The binder covers a largely hydrophobic face of a PucR C-terminal helix-turn-helix domain-containing protein from Streptomyces. Several helices and neighbouring loops form this surface, with charged side chains around its edge. The binder is a 73-residue helical minibinder. All structures and binding changes described here are computed predictions, and none comes from an experiment.

Target sequence: MLLPSPHWVHYADVAPVALMAGDLPAVHDFVAATLGELAQAGPRGATLRETLRTFLTHHRSYAAAAQAMNLHRNSVQYRVQQATALLPDGTHSLDDDFHVRAALLAAHWLGSAVLT

Starting binder: SEIERLVREAVELKKNVNAGDAREKYRRLKKRLEKVLDELEETGGEGVSEEEKKVFLAALAIFPQISQKLKAQ

In silico complex, binder last:
Amino acid sequence: MLLPSPHWVHYADVAPVALMAGDLPAVHDFVAATLGELAQAGPRGATLRETLRTFLTHHRSYAAAAQAMNLHRNSVQYRVQQATALLPDGTHSLDDDFHVRAALLAAHWLGSAVLT
Amino acid sequence: SEIERLVREAVELKKNVNAGDAREKYRRLKKRLEKVLDELEETGGEGVSEEEKKVFLAALAIFPQISQKLKAQ
Repeated sequence: MLLPSPHWVHYADVAPVALMAGDLPAVHDFVAATLGELAQAGPRGATLRETLRTFLTHHRSYAAAAQAMNLHRNSVQYRVQQATALLPDGTHSLDDDFHVRAALLAAHWLGSAVLT
Repeated sequence: SEIERLVREAVELKKNVNAGDAREKYRRLKKRLEKVLDELEETGGEGVSEEEKKVFLAALAIFPQISQKLKAQ
């Protein structure tokens, strides 16, 4: 299970998994399908994505997100409304917040590689 | 690592989406991925290598494909 030996767990287990997990185009397609127009590159998209990500990671609290971003609550509320309006309709019921949070994290980490 | 195990399980589930327990495996796997996502959001990915980030994000990209196949049944 947890092995202290680094070479068996590290090398042999990682390489085949990495080959099977797919690649950056698959992540790009996931982000594009999940975020829709919110995945567009540029400063407006980046601002809306960061605001929505902060809101979701602060328990959907406008006040907490505003404090974290050093913004007024109304500014956060407006940006969250705009970001949400850019999301595709018909989010899967099994994966409400999960897919959006995952896609926002991918966009945060990978930037233009997964943006449209 | 836990991330590597999650990816292996996601790939295996995608291959075996017609198995009778596939929906249950999907739910359990999703919960485990959600916990990892929570930790990554809280820590900002501190201590997670760039390769592990890519592997985790690949697992997340596989998940909608599994859901679509289960729905098509």

Each mutant is built on the best design so far and compared with it. Mutations always refer to the binder.

## Arg5Trp/Glu41Lys

Predicted affinity is far lower with Arg5Trp/Glu41Lys, and both mutations are dropped. Arg5, in helix 1, has no stable contact, whereas Glu41, in helix 2, packs against the target's Thr57 and forms a salt bridge with its Arg101. The mutant has no reliable binding pose. Lysine would put one positive charge against another, but this pair cannot separate the two mutations' effects.

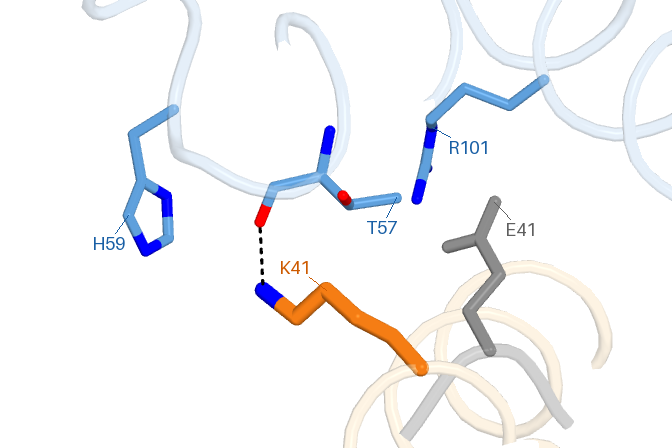
Glu41Lys with the target's Thr57, His59 and Arg101, showing the old side chain in gray, the new one in orange and target residues in blue. Throughout, dashed lines are the polar contacts of just the one model drawn; the description keeps to bonds found in a majority of the models.

## Phe63Lys

Phe63Lys is predicted to diminish binding. In helix 3, lysine keeps the phenylalanine's contact with the target's Phe98 and adds a hydrogen bond to its His99. However, the binder shifts and its Ala58 leaves the target's Ala21. A hydrogen bond seems a poor trade for aromatic packing here.

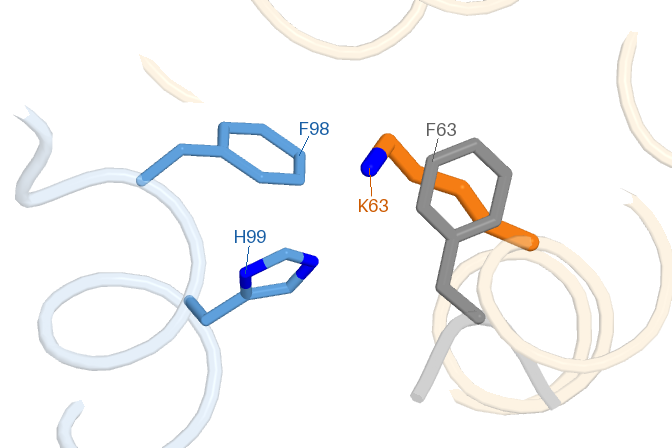
Phe63Lys with the target's Phe98 and His99.

## Leu37Val

The modelled interaction gets weaker with Leu37Val. From helix 2, leucine reaches the target's Phe98, Arg101, Ala102 and Leu105. Valine touches only Leu105 in a shifted pose, suggesting that it is too short for the space.

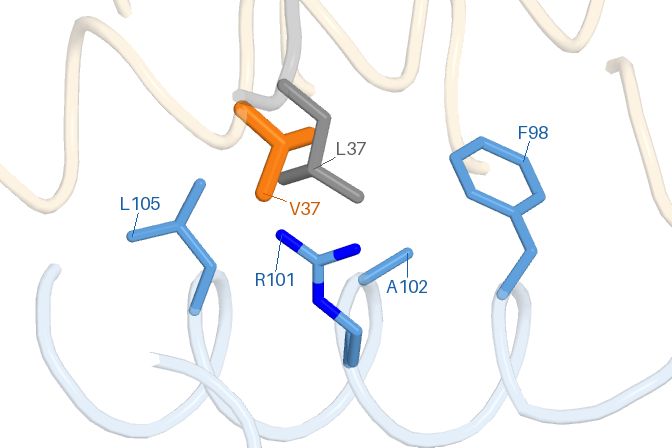
Leu37Val with the target's Phe98, Arg101, Ala102 and Leu105.

## Glu4His

Glu4His leaves predicted affinity about the same and is not kept. This helix 1 glutamate only grazes the target's Val9, Asp13, Val14 and Val17, and histidine just brushes Val17. Such light contact probably contributes little either way.

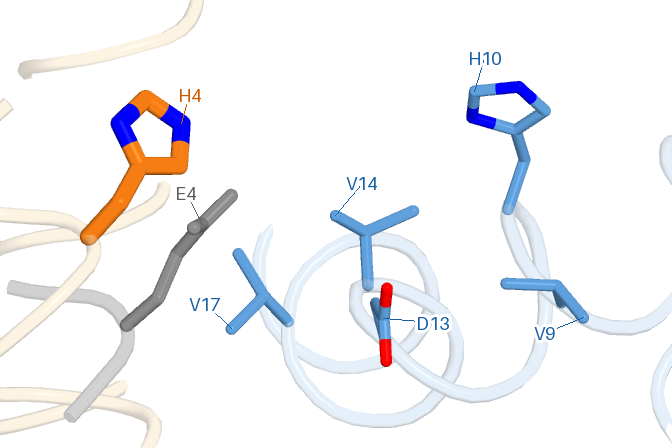
Glu4His with the target's Val9, His10, Asp13, Val14 and Val17.

## Lys15Arg

Modelled binding hardly changes with Lys15Arg, so lysine stays. Neither positive side chain holds a contact from this spot in helix 1. The pose moves and the binder's Val7 loses the target's Val17, at no evident cost.

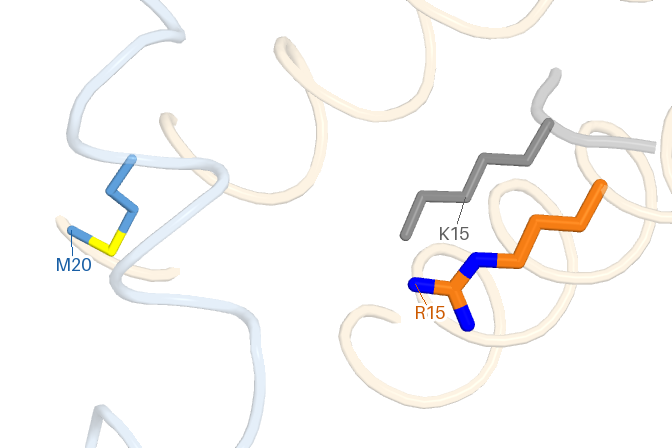
Lys15Arg with the target's Met20.

## Glu4Met/Leu57Glu

Glu4Met/Leu57Glu is predicted to diminish binding sharply. Glu4 is peripheral, but Leu57, in helix 3, nestles among the target's Val27, Ala106, Trp109 and Leu110. No convincing pose remains. Forcing a charge into that hydrophobic pocket is the likelier cause, though Leu57Glu is not tested alone.

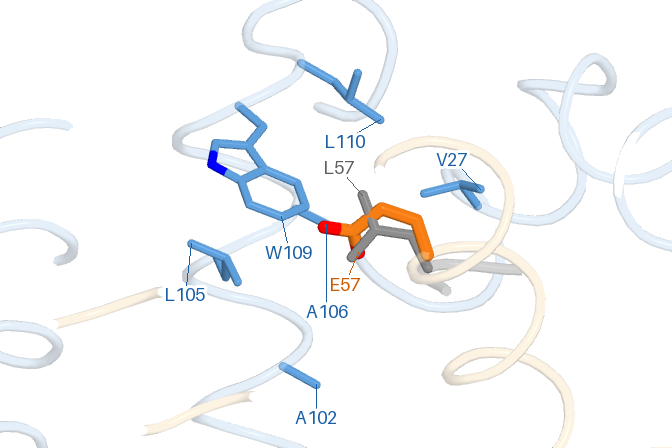
Leu57Glu with the target's Val27, Ala102, Leu105, Ala106, Trp109 and Leu110.

## Leu37Trp

Predicted affinity is lower with Leu37Trp. Tryptophan touches the same target residues as leucine, but the binder moves. Its Phe56 gains the target's Leu105 and Trp109, while its Glu41 switches salt bridges from the target's Arg101 to the target's Arg53. With both valine and tryptophan faring worse, this site appears to suit leucine's size.

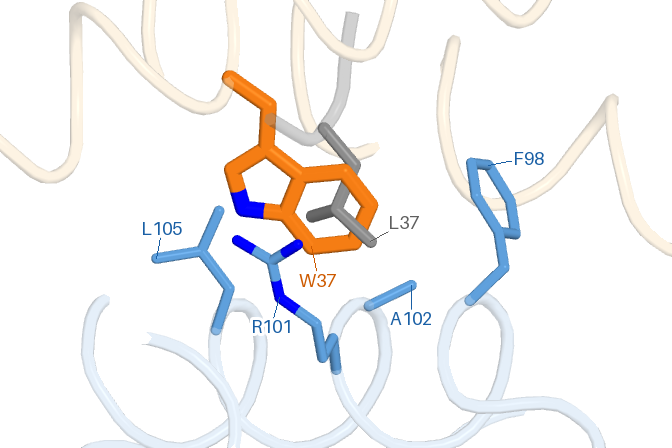
Leu37Trp with the target's Phe98, Arg101, Ala102 and Leu105.

## Lys53Arg

Lys53Arg weakens the modelled interaction. Both side chains lie against the target's Trp109 from helix 3, and both are positive. The contacts do not explain the loss, but even a conservative swap can carry a cost.

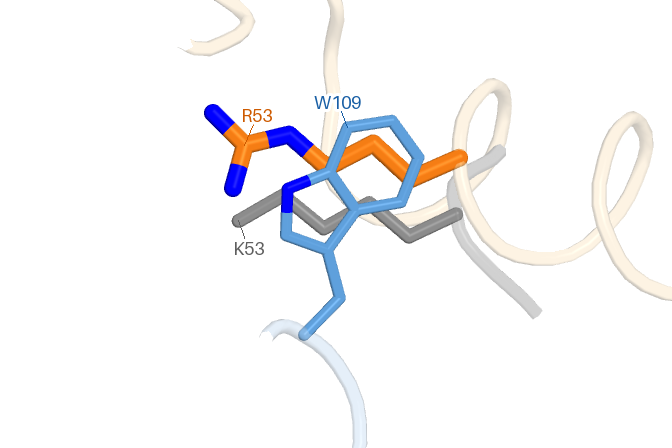
Lys53Arg with the target's Trp109.

## Tyr26Arg

Tyr26Arg is predicted to boost binding, and this mutant becomes the best design so far. Neither residue at this helix 2 position makes a lasting contact with the target. The pose shifts, so the benefit may be indirect, but no specific contact accounts for it.

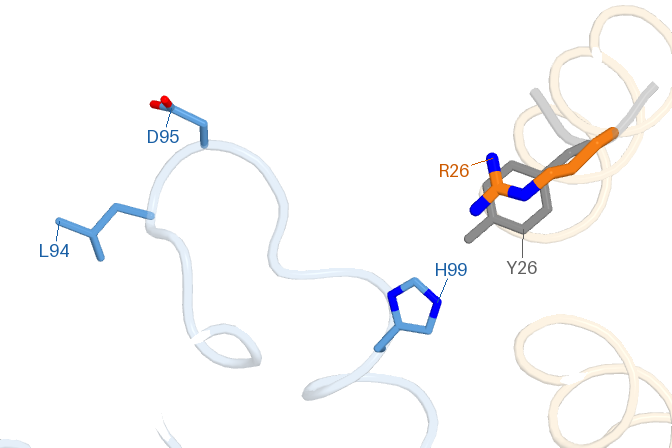
Tyr26Arg with the target's Leu94, Asp95 and His99.

## Glu41Gln

With Glu41Gln, predicted affinity is much lower. The pose shifts, packing against the target's Thr57 disappears, and the salt bridge to its Arg101 becomes a hydrogen bond. Glutamine is nearly the same shape as glutamate, which points to the negative charge as the important feature.

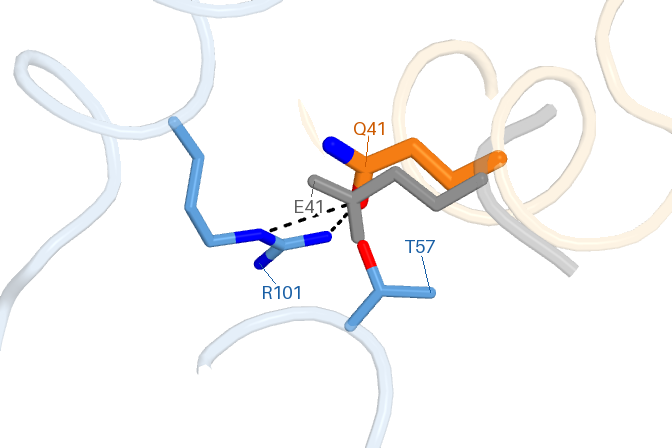
Glu41Gln with the target's Thr57 and Arg101.

## Glu41Lys

Glu41Lys on its own makes the modelled interaction far weaker. No dependable pose survives, plausibly because lysine repels the target's Arg101 where glutamate pairs with it. This mutation could therefore explain the Arg5Trp/Glu41Lys result without any help from the tryptophan.

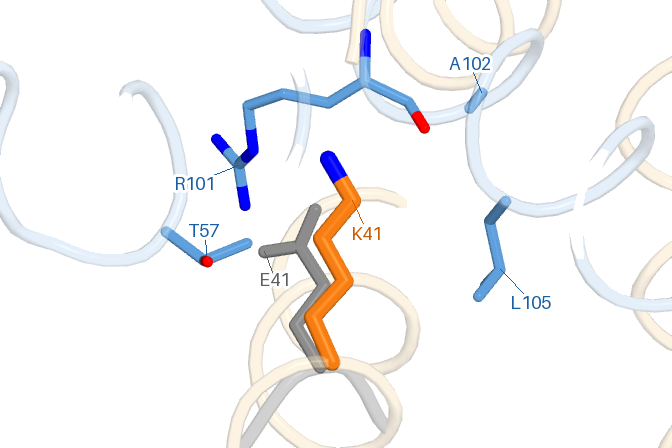
Glu41Lys laid onto the earlier design's pose, with the target's Thr57, Arg101, Ala102 and Leu105.

## Lys53Leu

Lys53Leu is predicted to diminish binding greatly. Leucine still meets the target's Trp109, but the binder shifts and its Leu40 and Leu57 both lose that ring. Given the arginine result, neither positive charge nor hydrophobicity seems sufficient alone. Lysine's slim, flexible chain may simply fit best.

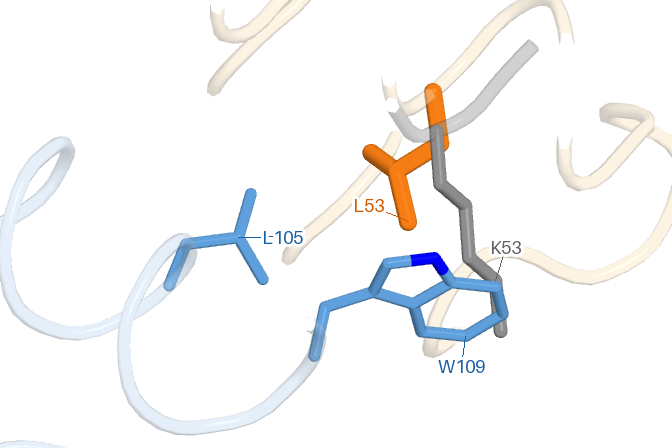
Lys53Leu with the target's Leu105 and Trp109.

## Glu51Trp/Ala61Leu

Predicted affinity falls steeply with Glu51Trp/Ala61Leu. Both sites are in helix 3, where Glu51 skims the target's Met20 and Ala61 sits against its Val27 and Phe30. The mutant finds no clear pose. Leucine may crowd the space that alanine fills, although the tryptophan could also be responsible.

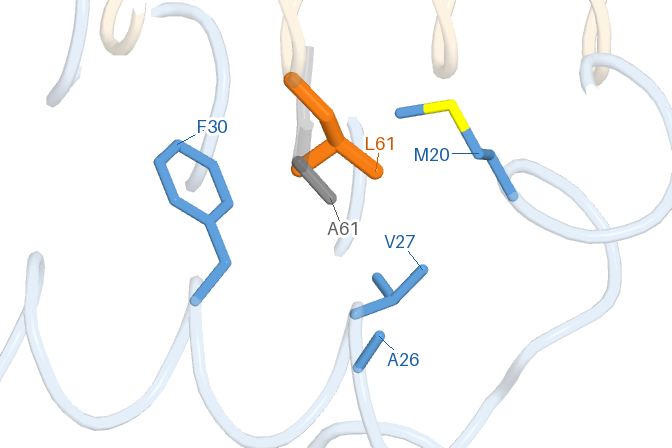
Ala61Leu with the target's Met20, Ala26, Val27 and Phe30.

## Glu34Leu

The modelled interaction gets much weaker with Glu34Leu. This helix 2 glutamate packs against the target's Phe98 and lies near its Asp96, a like charge. Leucine removes that apparent repulsion and keeps the Phe98 contact, while the binder shifts and its Ile62 gains the target's Met20. These contacts offer no clear reason for the drop.

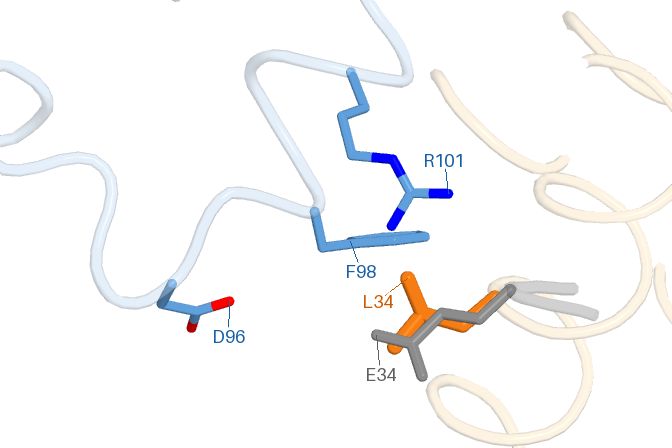
Glu34Leu with the target's Asp96, Phe98 and Arg101.

## Val7Tyr

Predicted affinity is far higher with Val7Tyr, which joins Tyr26Arg in the best design so far. By this stage Val7, in helix 1, has no stable contact, whereas tyrosine hydrogen-bonds to the target's Asp23. The binder's Ala58 also gains Asp23, and its Leu57 gains the target's Val27. The longer side chain and its hydroxyl probably anchor this edge and help seat helix 3.

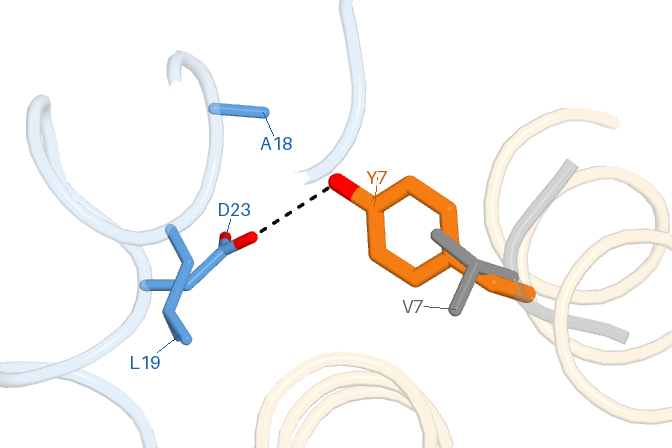
Val7Tyr with the target's Ala18, Leu19 and Asp23.

## Ala61Lys

Ala61Lys is predicted to diminish binding severely. Alanine's contacts with the target's Val27 and Phe30 give way to one with its Ala26. The binder shifts, and although its Leu40 gains the target's Leu105, its Tyr7 and Ala58 both lose the target's Asp23. Together with the mutant containing Ala61Leu, this suggests that position 61 has little spare room.

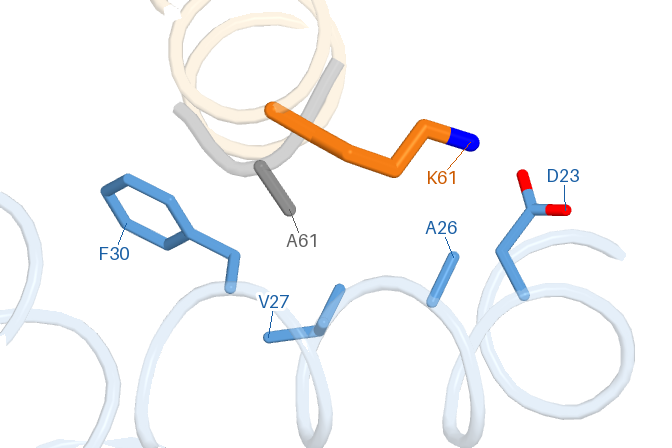
Ala61Lys with the target's Asp23, Ala26, Val27 and Phe30.

## Glu34Tyr

Glu34Tyr leaves predicted affinity far lower. Tyrosine keeps the contact with the target's Phe98, but the binder's Lys30 and Leu33 lose theirs, and Lys30 also loses its salt bridge to the target's Asp96. Since leucine fares badly too, glutamate may support the surrounding polar network in a way that outweighs its nearness to Asp96.

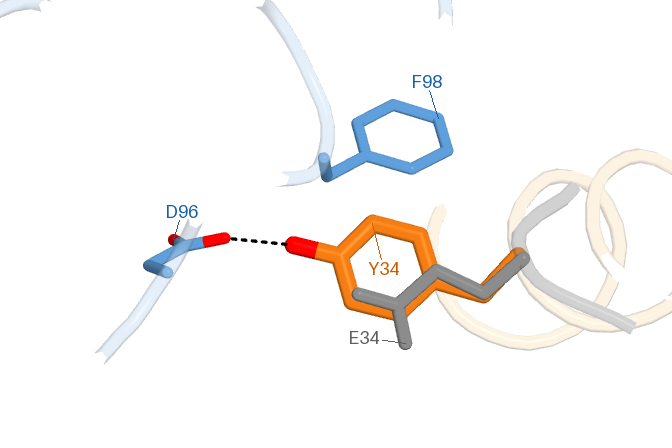
Glu34Tyr with the target's Asp96 and Phe98.

## Leu57Ala/Phe63Arg

With Leu57Ala/Phe63Arg, the modelled interaction gets far weaker, and no trustworthy pose emerges. Alanine would leave a gap in the target's pocket of Val27, Ala106, Trp109 and Leu110. Arginine replaces the ring that packs against the target's Phe98, echoing Phe63Lys. Either mutation, or both, could be responsible.

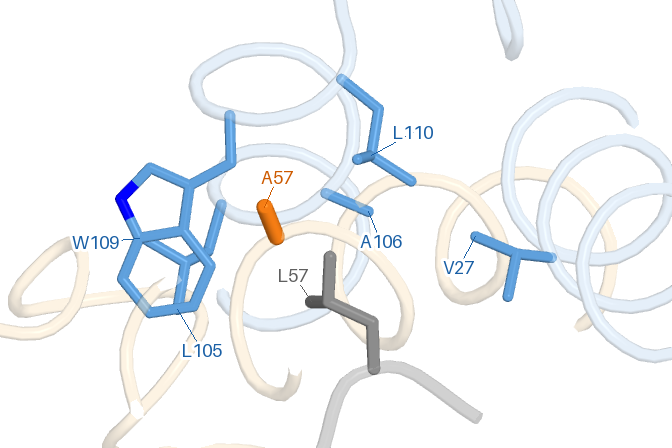
Leu57Ala laid onto the earlier design's pose, with the target's Val27, Leu105, Ala106, Trp109 and Leu110.

## Leu60Val/Pro64Trp

Leu60Val/Pro64Trp is predicted to boost binding, and both helix 3 mutations are kept. On the target, position 60 retains Phe98 and trades Ala102 for Phe30, while position 64 retains Phe30 and trades His99 for Asp29 and Ala33. The binder's Glu34 gains a salt bridge to the target's Arg101 and now lies near its Asp97 instead of Asp96. The binder's Tyr7 adds packing against the target's Asp23, while the binder's Leu37 and Ala61 lose the target's Leu105 and Phe30, respectively. The smaller valine may make room for the broad tryptophan ring, but neither mutation can be credited alone.

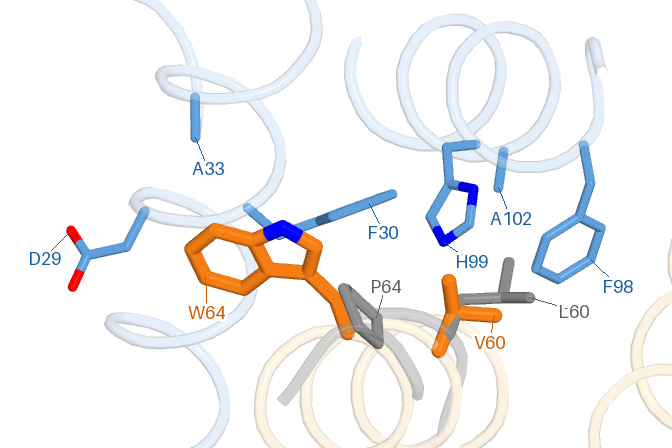
Leu60Val/Pro64Trp with the target's Asp29, Phe30, Ala33, Phe98, His99 and Ala102.

## The resulting design

The best design overall carries Val7Tyr/Tyr26Arg/Leu60Val/Pro64Trp. Its predicted affinity is far higher than that of the starting binder, and its interface is modelled with confidence.

Final binder: SEIERLYREAVELKKNVNAGDAREKRRRLKKRLEKVLDELEETGGEGVSEEEKKVFLAAVAIFWQISQKLKAQ

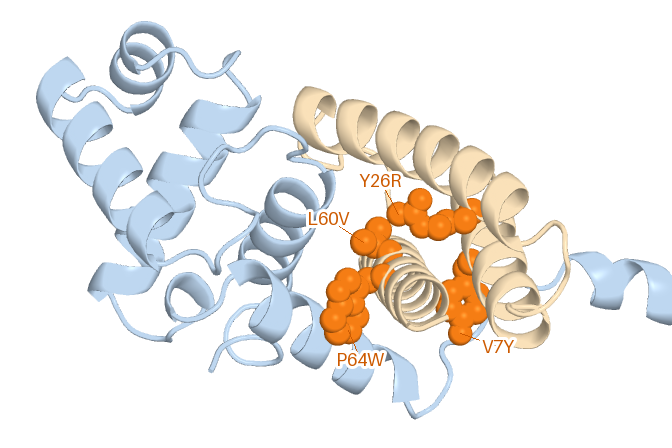
The whole final complex, with the target in pale blue, the binder in pale orange and side chains that differ from the start as orange spheres.

## What this target wants

The predictions favor a closely fitted hydrophobic centre. That means leucine at binder position 37 against the target's Phe98 and Ala102, a ring at 63 beside Phe98, and a small residue at 61 against the target's Val27. Leucine at 57 appears to suit the pocket by the target's Trp109, although it is only ever changed in double mutants. Valine at 60 and tryptophan at 64 are favored as a pair around the target's Phe30.

Around that centre, the predictions favor glutamates at binder positions 34 and 41 facing the target's Arg101, tyrosine at 7 reaching its Asp23, and lysine at 53 along its Trp109. Arginine at 26 also helps, for reasons that remain unclear. They argue against neutralizing or reversing the charge at 41, putting charges into the hydrophobic centre, resizing the side chain at 37 or enlarging the one at 61, and making 34 or 53 hydrophobic just because each touches an aromatic ring.